Biochemist: The target is a bacterial transcriptional regulator of the BlaI/MecI/CopY family, and the binder is a nanobody.

Target sequence: MNTKSSTHPELTETELEVMKTLWSQGESSAREAHERLAHRLGWAYTTSRTTLDRMVDKGLVERRSSHGLYLYDAAVSRPVGLAGLVQRLAGRVLEVEASRVVSLFTEGLELSAEEVAELEALIEESEP

Starting nanobody: EVQLVESGGGLVQAGGSLRLSCVASGITYSSLLMAWYRQPPGNERDWVATILSDGTDYADSVKGRFTVSRDNAKNTLYLQMNSLEPEDTATYYCWDFFYEIWGQGTLVTVSS

The predicted pose of the binder on its target:
């Protein structure tokens, strides 16, 4: 049996920025996602496309073909994508309660009240 | 190669203020989640403050006296320390969550 502590994805910083882009603007071509990523990260187009495709391989992004064009969308919700980061930050590094870390993410990443509640529930499920 | 370099430490009398800086280099984008820690002489490293995008959080022992901030244009994290006490004496480190790297540290000594 694999451990349940690894069921939440742990996004890298660049992966989080890509996910923020897709969560915010929805399903996007590589060019559309790149426009936001270039502004935020200074990436070349090929870097944006390669990263999107790598994230498809990791199961973080879904890719579908439509009329000869690839479209990319988030494969995980904000709460699911953030839960592992919240737990890692609270338990390993900050030595603070997860609820305080959730507040930090809520302010920094503009989560809705429903998303906050789902994130808190996911964190609670991981506690003994 | 990502590097973090702290500066601004020194000797200060109790009640005084210092501002620490942490410059991140080797990064092609701004760090999103960074923190300050401190290690008092002979003790373990303690968390001080964290910044995530626009959100901040502080250890109870420094809340109201310390302020963390960031200048993304300079890729620099700051820690403004006011009303310093001898118990604040420590080597201060900045830390990047995603890269899991530490700076070399800057020593702050608060004399009574």
């Amino acid at each position: 049996m694999n451990t349940k502590s690894s069921t939440h994805p742990e996004l890298t910083e660049t992966e989080l920025e890509v996910m923020k882009t897709l969560w915010s603007q929805g399903e996007s071509s590589a060019r559309e996602a790149h426009e936001r990523l270039a502004h935020r990260l200074g990436w070349a187009y090929t870097t944006s496309r390669t990263t999107l495709d790598r994230m498809v391989d990791k199961g973080l992004v879904e890719r579908r073909s439509s009329h000869g064009l690839y479209l990319y969308d988030a494969a995980v919700s904000r709460p699911v994508g953030l839960a592992g980061l919240v737990q890692r930050l609270a338990g390993r590094v900050l030595e603070v309660e997860a609820s305080r870390v959730v507040s930090l993410f809520t302010e920094g990443l503009e989560l809705s009240a429903e998303e906050v509640a789902e994130l808190e529930a996911l964190i609670e499920e991981s506690e003994p | 190669e990502v590097q973090l370099v702290e500066s601004g430490g020194g000797l200060v009398q109790a009640g005084g203020s210092l501002r620490l800086s942490c410059v991140a280099s080797g990064i092609t984008y701004s760090s999103l989640l960074m923190a300050w820690y401190r290690q008092p002489p002979g003790n373990e490293r303690d968390w001080v403050a964290t910044i995530l995008s626009d959100g901040t959080d502080y250890a109870d022992s420094v809340k109201g006296r310390f302020t963390v901030s960031r200048d993304n244009a300079k890729n620099t994290l700051y820690l403004q320390m006011n009303s310093l006490e001898p118990e604040d004496t420590a080597t201060y480190y900045c830390w990047d969550f995603f890269y899991e790297i530490w700076g070399q540290g800057t020593l702050v000594t608060v004399s009574s």

How does this design sit on the target?

Structural biologist: It has no reliably predicted position. All structures and outcomes here come from computation, with nothing measured experimentally. Residues are numbered sequentially along each chain, without an antibody scheme, and every mutation is in the nanobody.

Biochemist: What happens with lysine in place of Thr28 in CDR1 and alanine in place of Gly55 in CDR2?

Structural biologist: The modelled interaction gets much stronger, and this candidate becomes the working design. A defined pose emerges, with Ala55 against target Glu107 and Lys28 making no lasting contact. Alanine may steady the loop, but neither mutation can be credited alone.

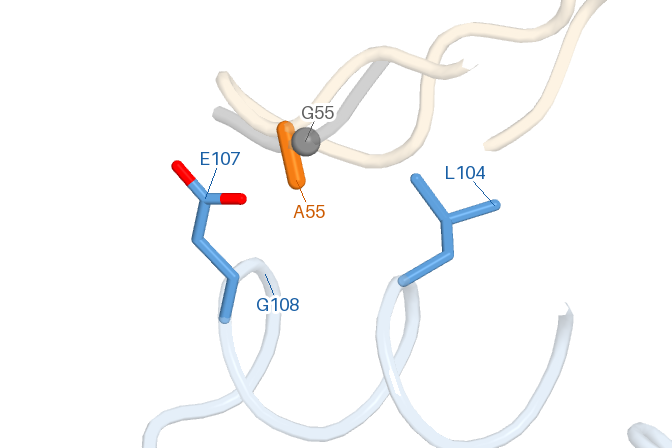
Alanine in place of Gly55 near target Leu104, Glu107 and Gly108, with old side chains gray, new ones orange and target residues blue. Throughout, dashed lines are the polar contacts of just the one model drawn; a bond that most other predictions lack is treated as absent in the text.

Biochemist: And glycine in place of Phe98, in CDR3?

Structural biologist: That candidate is predicted to bind far more weakly and is dropped. Phe98 lies against target Thr12, Glu13 and Leu85. Without its ring, no dependable pose remains, suggesting that it anchors the loop.

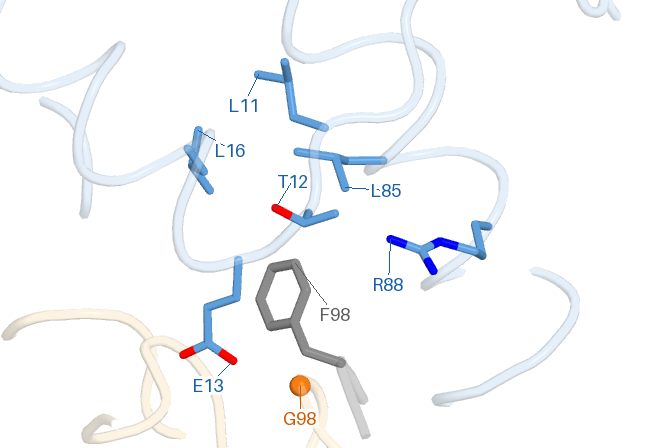
Glycine in place of Phe98, with target Thr12, Glu13 and Leu85.

Biochemist: What about valine in place of Ser30 and lysine in place of Leu32, both in CDR1?

Structural biologist: The pair is computed to be unfavorable, so neither stays. Position 30 only grazes target Glu13 either way. Lys32 keeps the backbone hydrogen bond to Glu13, but loses leucine's packing against target Glu13 and Leu16 and brings a positive charge near target Arg40. Lost packing and repulsion are plausible causes.

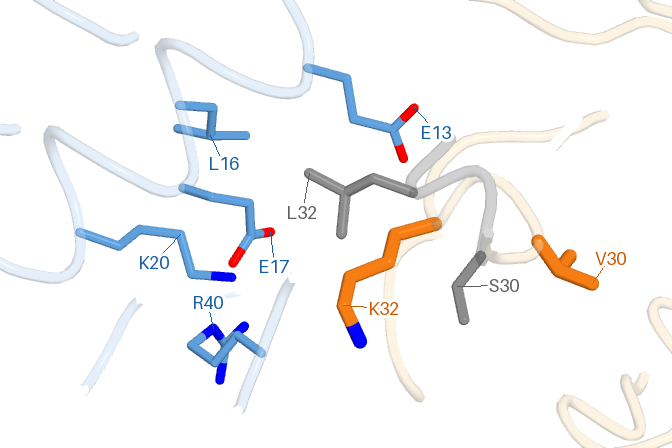
Lysine in place of Leu32 and valine in place of Ser30, with target Glu13, Leu16 and Arg40.

Biochemist: Suppose we have asparagine in place of Leu32 and phenylalanine in place of Leu52, in CDR2?

Structural biologist: Predicted binding is about the same, and the working design stands. Asn32 retains the backbone bond and the Leu16 contact, while hydrogen bonding to target Glu17 and Lys20. Phe52 reaches beyond target Leu104 and Phe105 to Leu16, Gly108 and Leu109. The added contacts bring no net benefit, perhaps because burying polar groups has a cost.

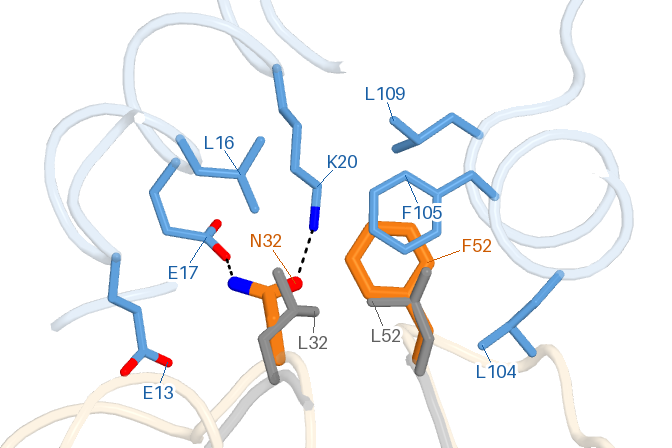
Asparagine in place of Leu32 and phenylalanine in place of Leu52, with target Leu16, Glu17, Lys20, Leu104 and Phe105.

Biochemist: How does tryptophan in place of Phe98 fare?

Structural biologist: The modelled interaction gets weaker, so phenylalanine stays. Tryptophan keeps the old contacts and adds target Leu11 and Leu16, which doesn't explain the loss. Taken with glycine, it suggests a site that needs bulk but is particular about shape.

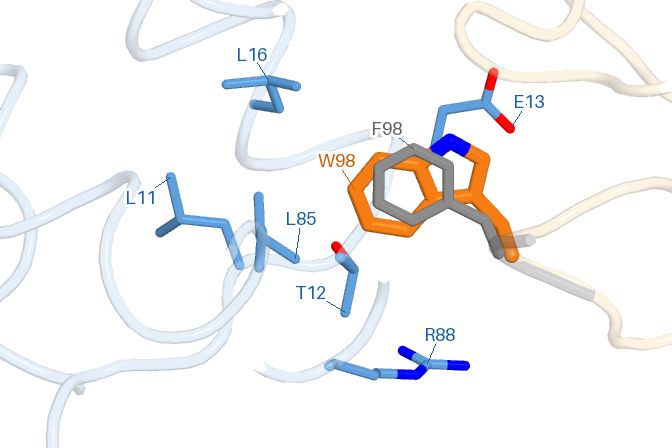
Tryptophan in place of Phe98, with target Leu11, Thr12, Glu13, Leu16 and Leu85.

Biochemist: And serine in place of Thr56, in CDR2?

Structural biologist: It is computed to be neutral and isn't adopted. Both side chains merely brush target Leu104, so threonine's extra methyl group seems to matter little.

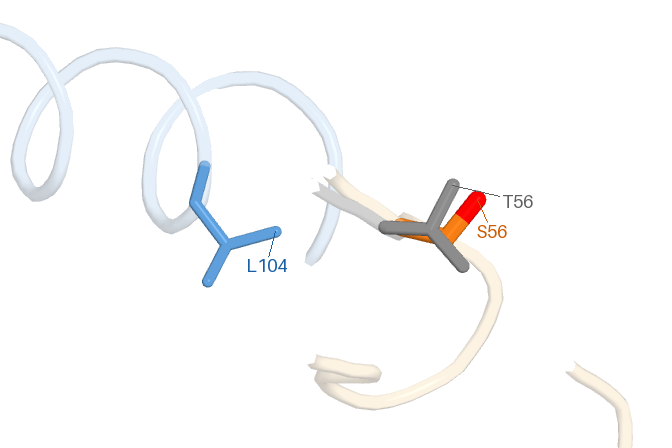
Serine in place of Thr56, with target Leu104.

Biochemist: What about serine in place of Asp57 in CDR2, with tyrosine in place of Phe97 in CDR3?

Structural biologist: Predicted binding is far weaker, and both are discarded. Asp57 forms a salt bridge with target Arg100, while Phe97 packs against target Leu85, Arg88 and Leu89 and bonds to Arg88 through the backbone. The candidate has no trustworthy pose. Removing the charge or introducing a hydroxyl among leucines could each be responsible.

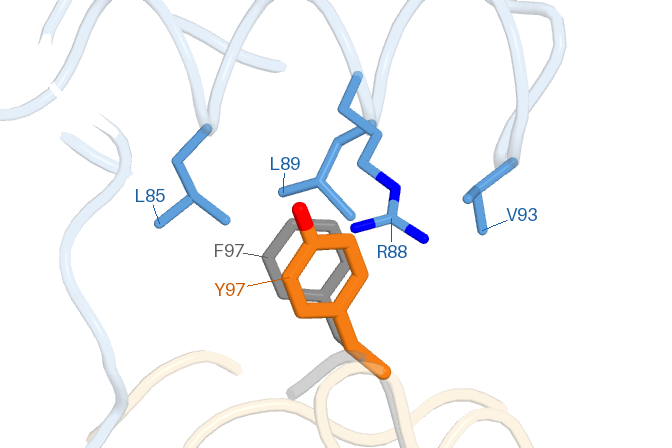
Tyrosine in place of Phe97, with target Leu85, Arg88, Leu89 and Val93.

Biochemist: What does isoleucine in place of Thr50 do in CDR2?

Structural biologist: This candidate is predicted to bind more tightly and becomes the working design. Threonine contacts target Leu104, whereas isoleucine also reaches target Leu89. Exchanging a hydroxyl for more hydrocarbon probably suits this nonpolar patch between helices.

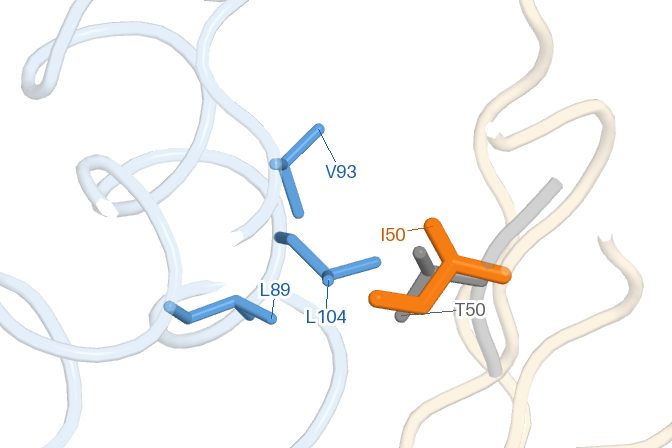
Isoleucine in place of Thr50, with target Leu89, Val93 and Leu104.

Biochemist: Then alanine in place of Leu32, with leucine in place of Ile50?

Structural biologist: Together they are computed to be unfavorable, and neither is kept. Ala32 loses the backbone bond and the packing, leaving just a glancing contact with target Glu13. Leu50 holds target Leu104 but trades Leu89 for Leu94. Either mutation might loosen the fit.

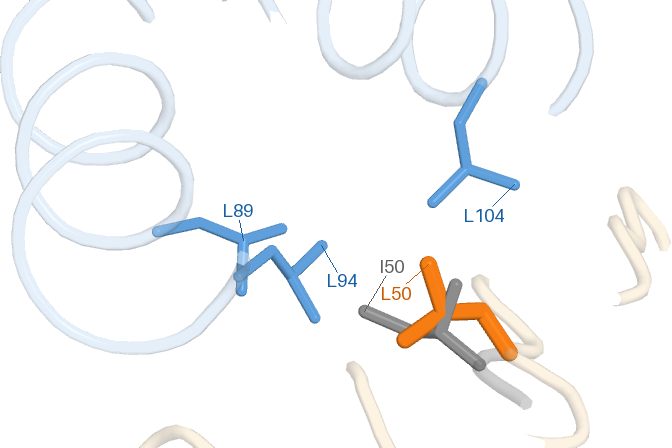
Leucine in place of Ile50, with target Leu89, Leu94 and Leu104.

Biochemist: How about phenylalanine in place of Leu32, with valine in place of Tyr58 in CDR2?

Structural biologist: The modelled interaction gets stronger, and both enter the working design. Phe32 keeps the backbone bond to target Glu13 and now packs against Leu109 as well as Leu16. Position 58 retains its backbone bond to target Arg100, and nanobody Ser53 gains a hydrogen bond to the backbone of target Gly108. The ring bridging two helices is an appealing explanation, though valine may contribute.

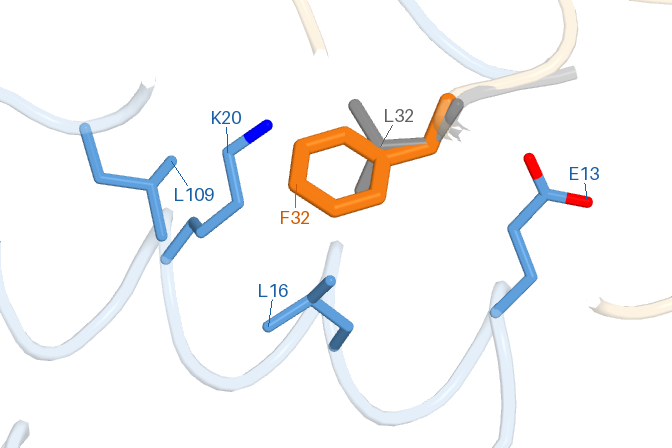
Phenylalanine in place of Leu32, with target Glu13, Leu16 and Leu109.

Biochemist: And leucine in place of Ser31 in CDR1, with alanine in place of Ile50?

Structural biologist: That candidate is predicted to bind more weakly and is set aside. Leu31 loses serine's faint contact with target Glu13. Ile50 now spans target Leu89, Leu94 and Leu104, but alanine scarcely reaches Leu104. Nanobody Leu52 and Trp95 pick up target Leu109 and Leu89 respectively, while Phe97 loses target Val93. The rearrangement may be failing to fill the gap at position 50.

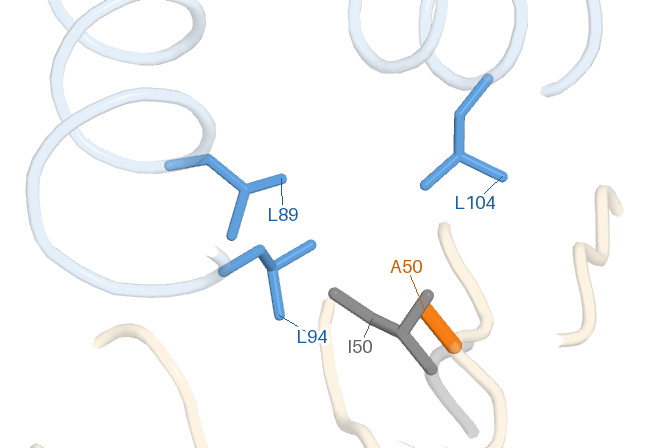
Alanine in place of Ile50, with target Leu89, Leu94 and Leu104.

Biochemist: What about aspartate in place of Leu52 and lysine in place of Val58?

Structural biologist: The modelled interaction gets much weaker, so the working design is unchanged. Leu52 rests on target Leu104, Phe105 and Gly108, and Val58 has its backbone bond to target Arg100. The candidate's placement becomes uncertain. Aspartate would put charge on a greasy surface, and lysine might repel the arginine, but their effects can't be separated.

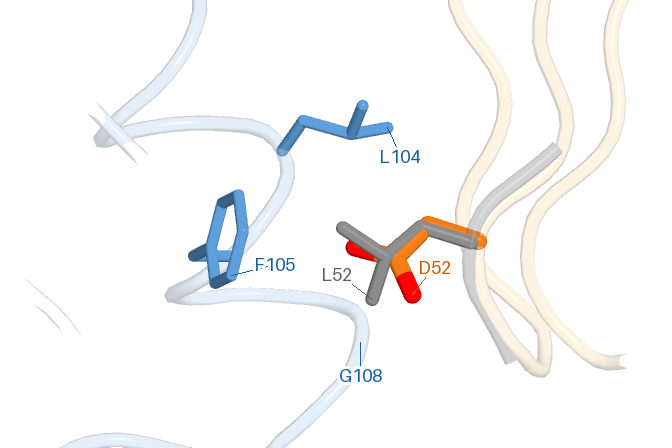
Aspartate in place of Leu52, laid onto the earlier design's pose, with target Leu104, Phe105 and Gly108.

Biochemist: Suppose we have histidine in place of Phe32 and asparagine in place of Asp57?

Structural biologist: They are computed to be strongly unfavorable and aren't retained. His32 hydrogen bonds to target Glu17 and Lys20, abandoning Glu13, Leu16 and Leu109. Uncharged Asn57 cannot form the salt bridge and only skims target Arg100 and Leu104. Nanobody Tyr29 also loses target Glu13, and Ser53 its bond to target Gly108. The new polar contacts apparently can't offset these losses.

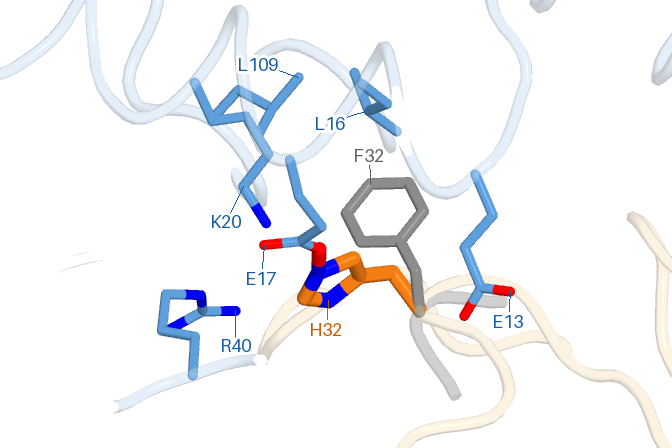
Histidine in place of Phe32, with target Glu13, Leu16, Glu17, Lys20 and Leu109.

Biochemist: And glycine in place of Asp57, with tryptophan in place of Glu100 in CDR3?

Structural biologist: Predicted binding is far weaker, so both acids stay. The salt bridges from Asp57 to target Arg100 and from Glu100 to target Arg88 disappear. Gly57 hardly meets target Leu104, and Trp100 lies against target Val93. Nanobody Trp47, Ile50 and Leu52 each lose some packing too. Every candidate lacking Asp57 so far fares badly, which implicates its charge, although each carries another mutation.

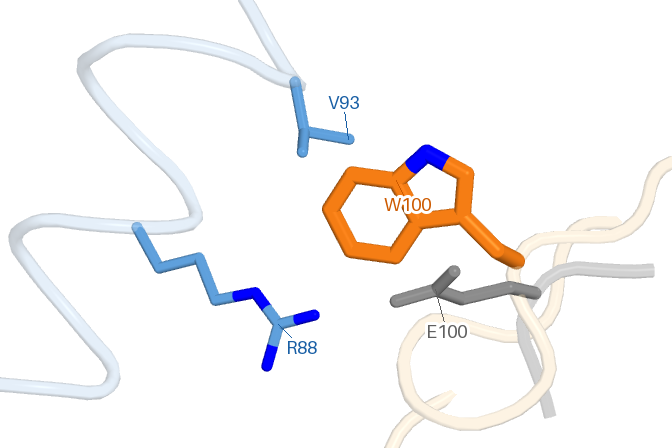
Tryptophan in place of Glu100, with target Arg88 and Val93.

Biochemist: What about glutamate in place of Ser30 and asparagine in place of Phe32?

Structural biologist: The modelled interaction is essentially unchanged, and the pair isn't taken up. Position 30 remains at the fringe of target Glu13. Asn32 keeps the backbone bond and adds hydrogen bonds to target Glu13 and Glu17, possibly compensating for lost packing on Leu16 and Leu109 and the lost Ser53 bond. This site seems able to accept a well-placed polar group.

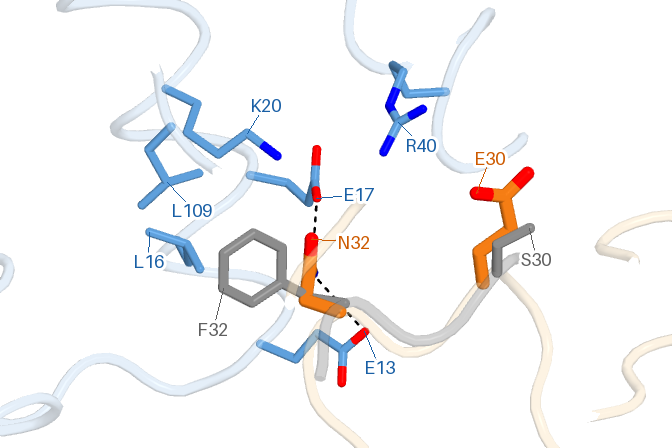
Asparagine in place of Phe32 and glutamate in place of Ser30, with target Glu13, Leu16, Glu17 and Leu109.

Biochemist: How about isoleucine in place of Leu33 in CDR1, with tryptophan in place of Tyr99 in CDR3?

Structural biologist: This candidate is predicted to bind more tightly and takes over as the working design. Position 33 gives up packing against target Leu89 for a light touch on target Phe105. Trp99, like tyrosine, only grazes target Glu13. These contacts don't account for the gain.

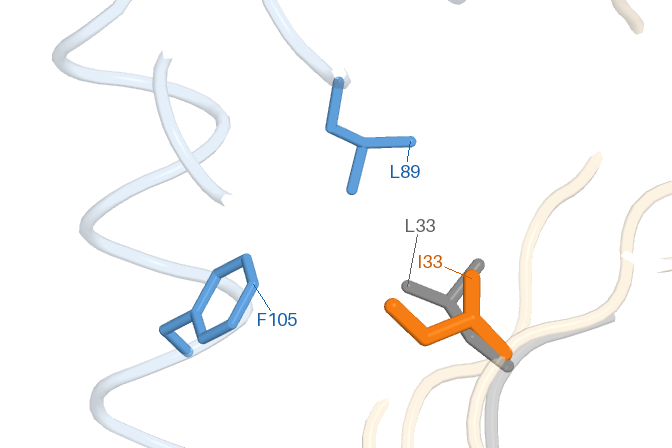
Isoleucine in place of Leu33, with target Leu89 and Phe105.

Biochemist: And valine in place of Phe32?

Structural biologist: The modelled interaction gets weaker, so Phe32 remains. Valine keeps the backbone bond and packs against target Glu13, but loses Leu16 and Leu109, although nanobody Leu52 picks up the latter. Valine probably offers neither phenylalanine's reach nor asparagine's compensating hydrogen bonds.

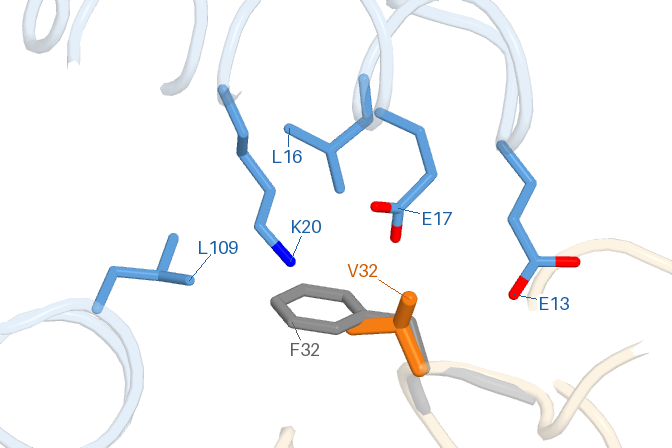
Valine in place of Phe32, with target Glu13, Leu16 and Leu109.

Biochemist: What about phenylalanine in place of Tyr29 and proline in place of Ser30, in CDR1?

Structural biologist: The pair is computed to be neutral, leaving the working design as it is. Either ring at position 29 packs against target Glu13 and Leu41, so the hydroxyl looks dispensable. Position 30 stays peripheral.

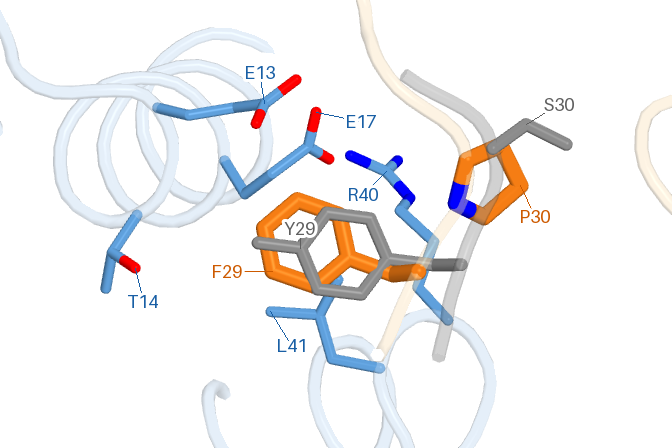
Phenylalanine in place of Tyr29 and proline in place of Ser30, with target Glu13 and Leu41.

Biochemist: Which design comes out best overall?

Structural biologist: The working design, carrying Lys28, Phe32, Ile33, Ile50, Ala55, Val58 and Trp99. It is predicted to bind far more tightly than the start, with a confidently modelled interface.

Final nanobody: EVQLVESGGGLVQAGGSLRLSCVASGIKYSSFIMAWYRQPPGNERDWVAIILSDATDVADSVKGRFTVSRDNAKNTLYLQMNSLEPEDTATYYCWDFFWEIWGQGTLVTVSS

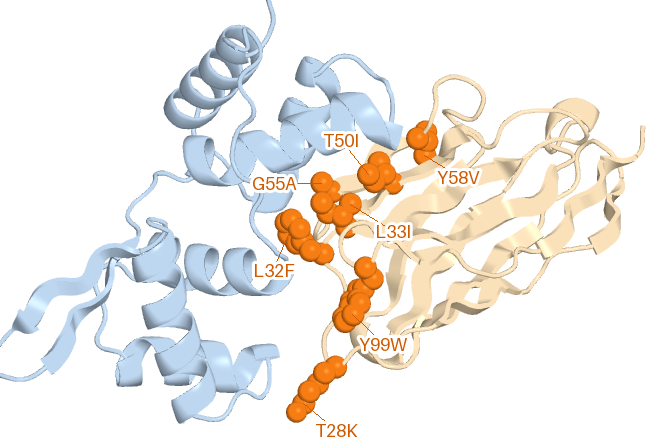
The whole final complex, with the target pale blue, the binder pale orange and side chains that differ from the start as orange spheres.

Biochemist: So what does this target want from a binder?

Structural biologist: The predictions favor a hydrophobic core on its helices, flanked by acids. Nanobody Phe97 and Phe98 cover the region around target Leu85, Ile50 fits against target Leu89, Leu94 and Leu104, and Leu52 rests on target Leu104 and Phe105. Position 32 favors phenylalanine reaching target Leu16 and Leu109, though asparagine appears tolerated, and position 29 accepts either ring tried.

Nanobody Asp57 and framework Asp60 pair with target Arg100, while Glu100 pairs with target Arg88. Framework Tyr37 and Trp47, never varied here, hydrogen bond to the backbone of target Val93 and Leu94. Positions 30 and 56 look permissive.

The predictions argue against glycine or tryptophan at 98 and valine at 32. Less certainly, since the mutations come in pairs, they disfavor shrinking Ile50, placing charge at 32 or 52, and removing the acids that face the target's arginines.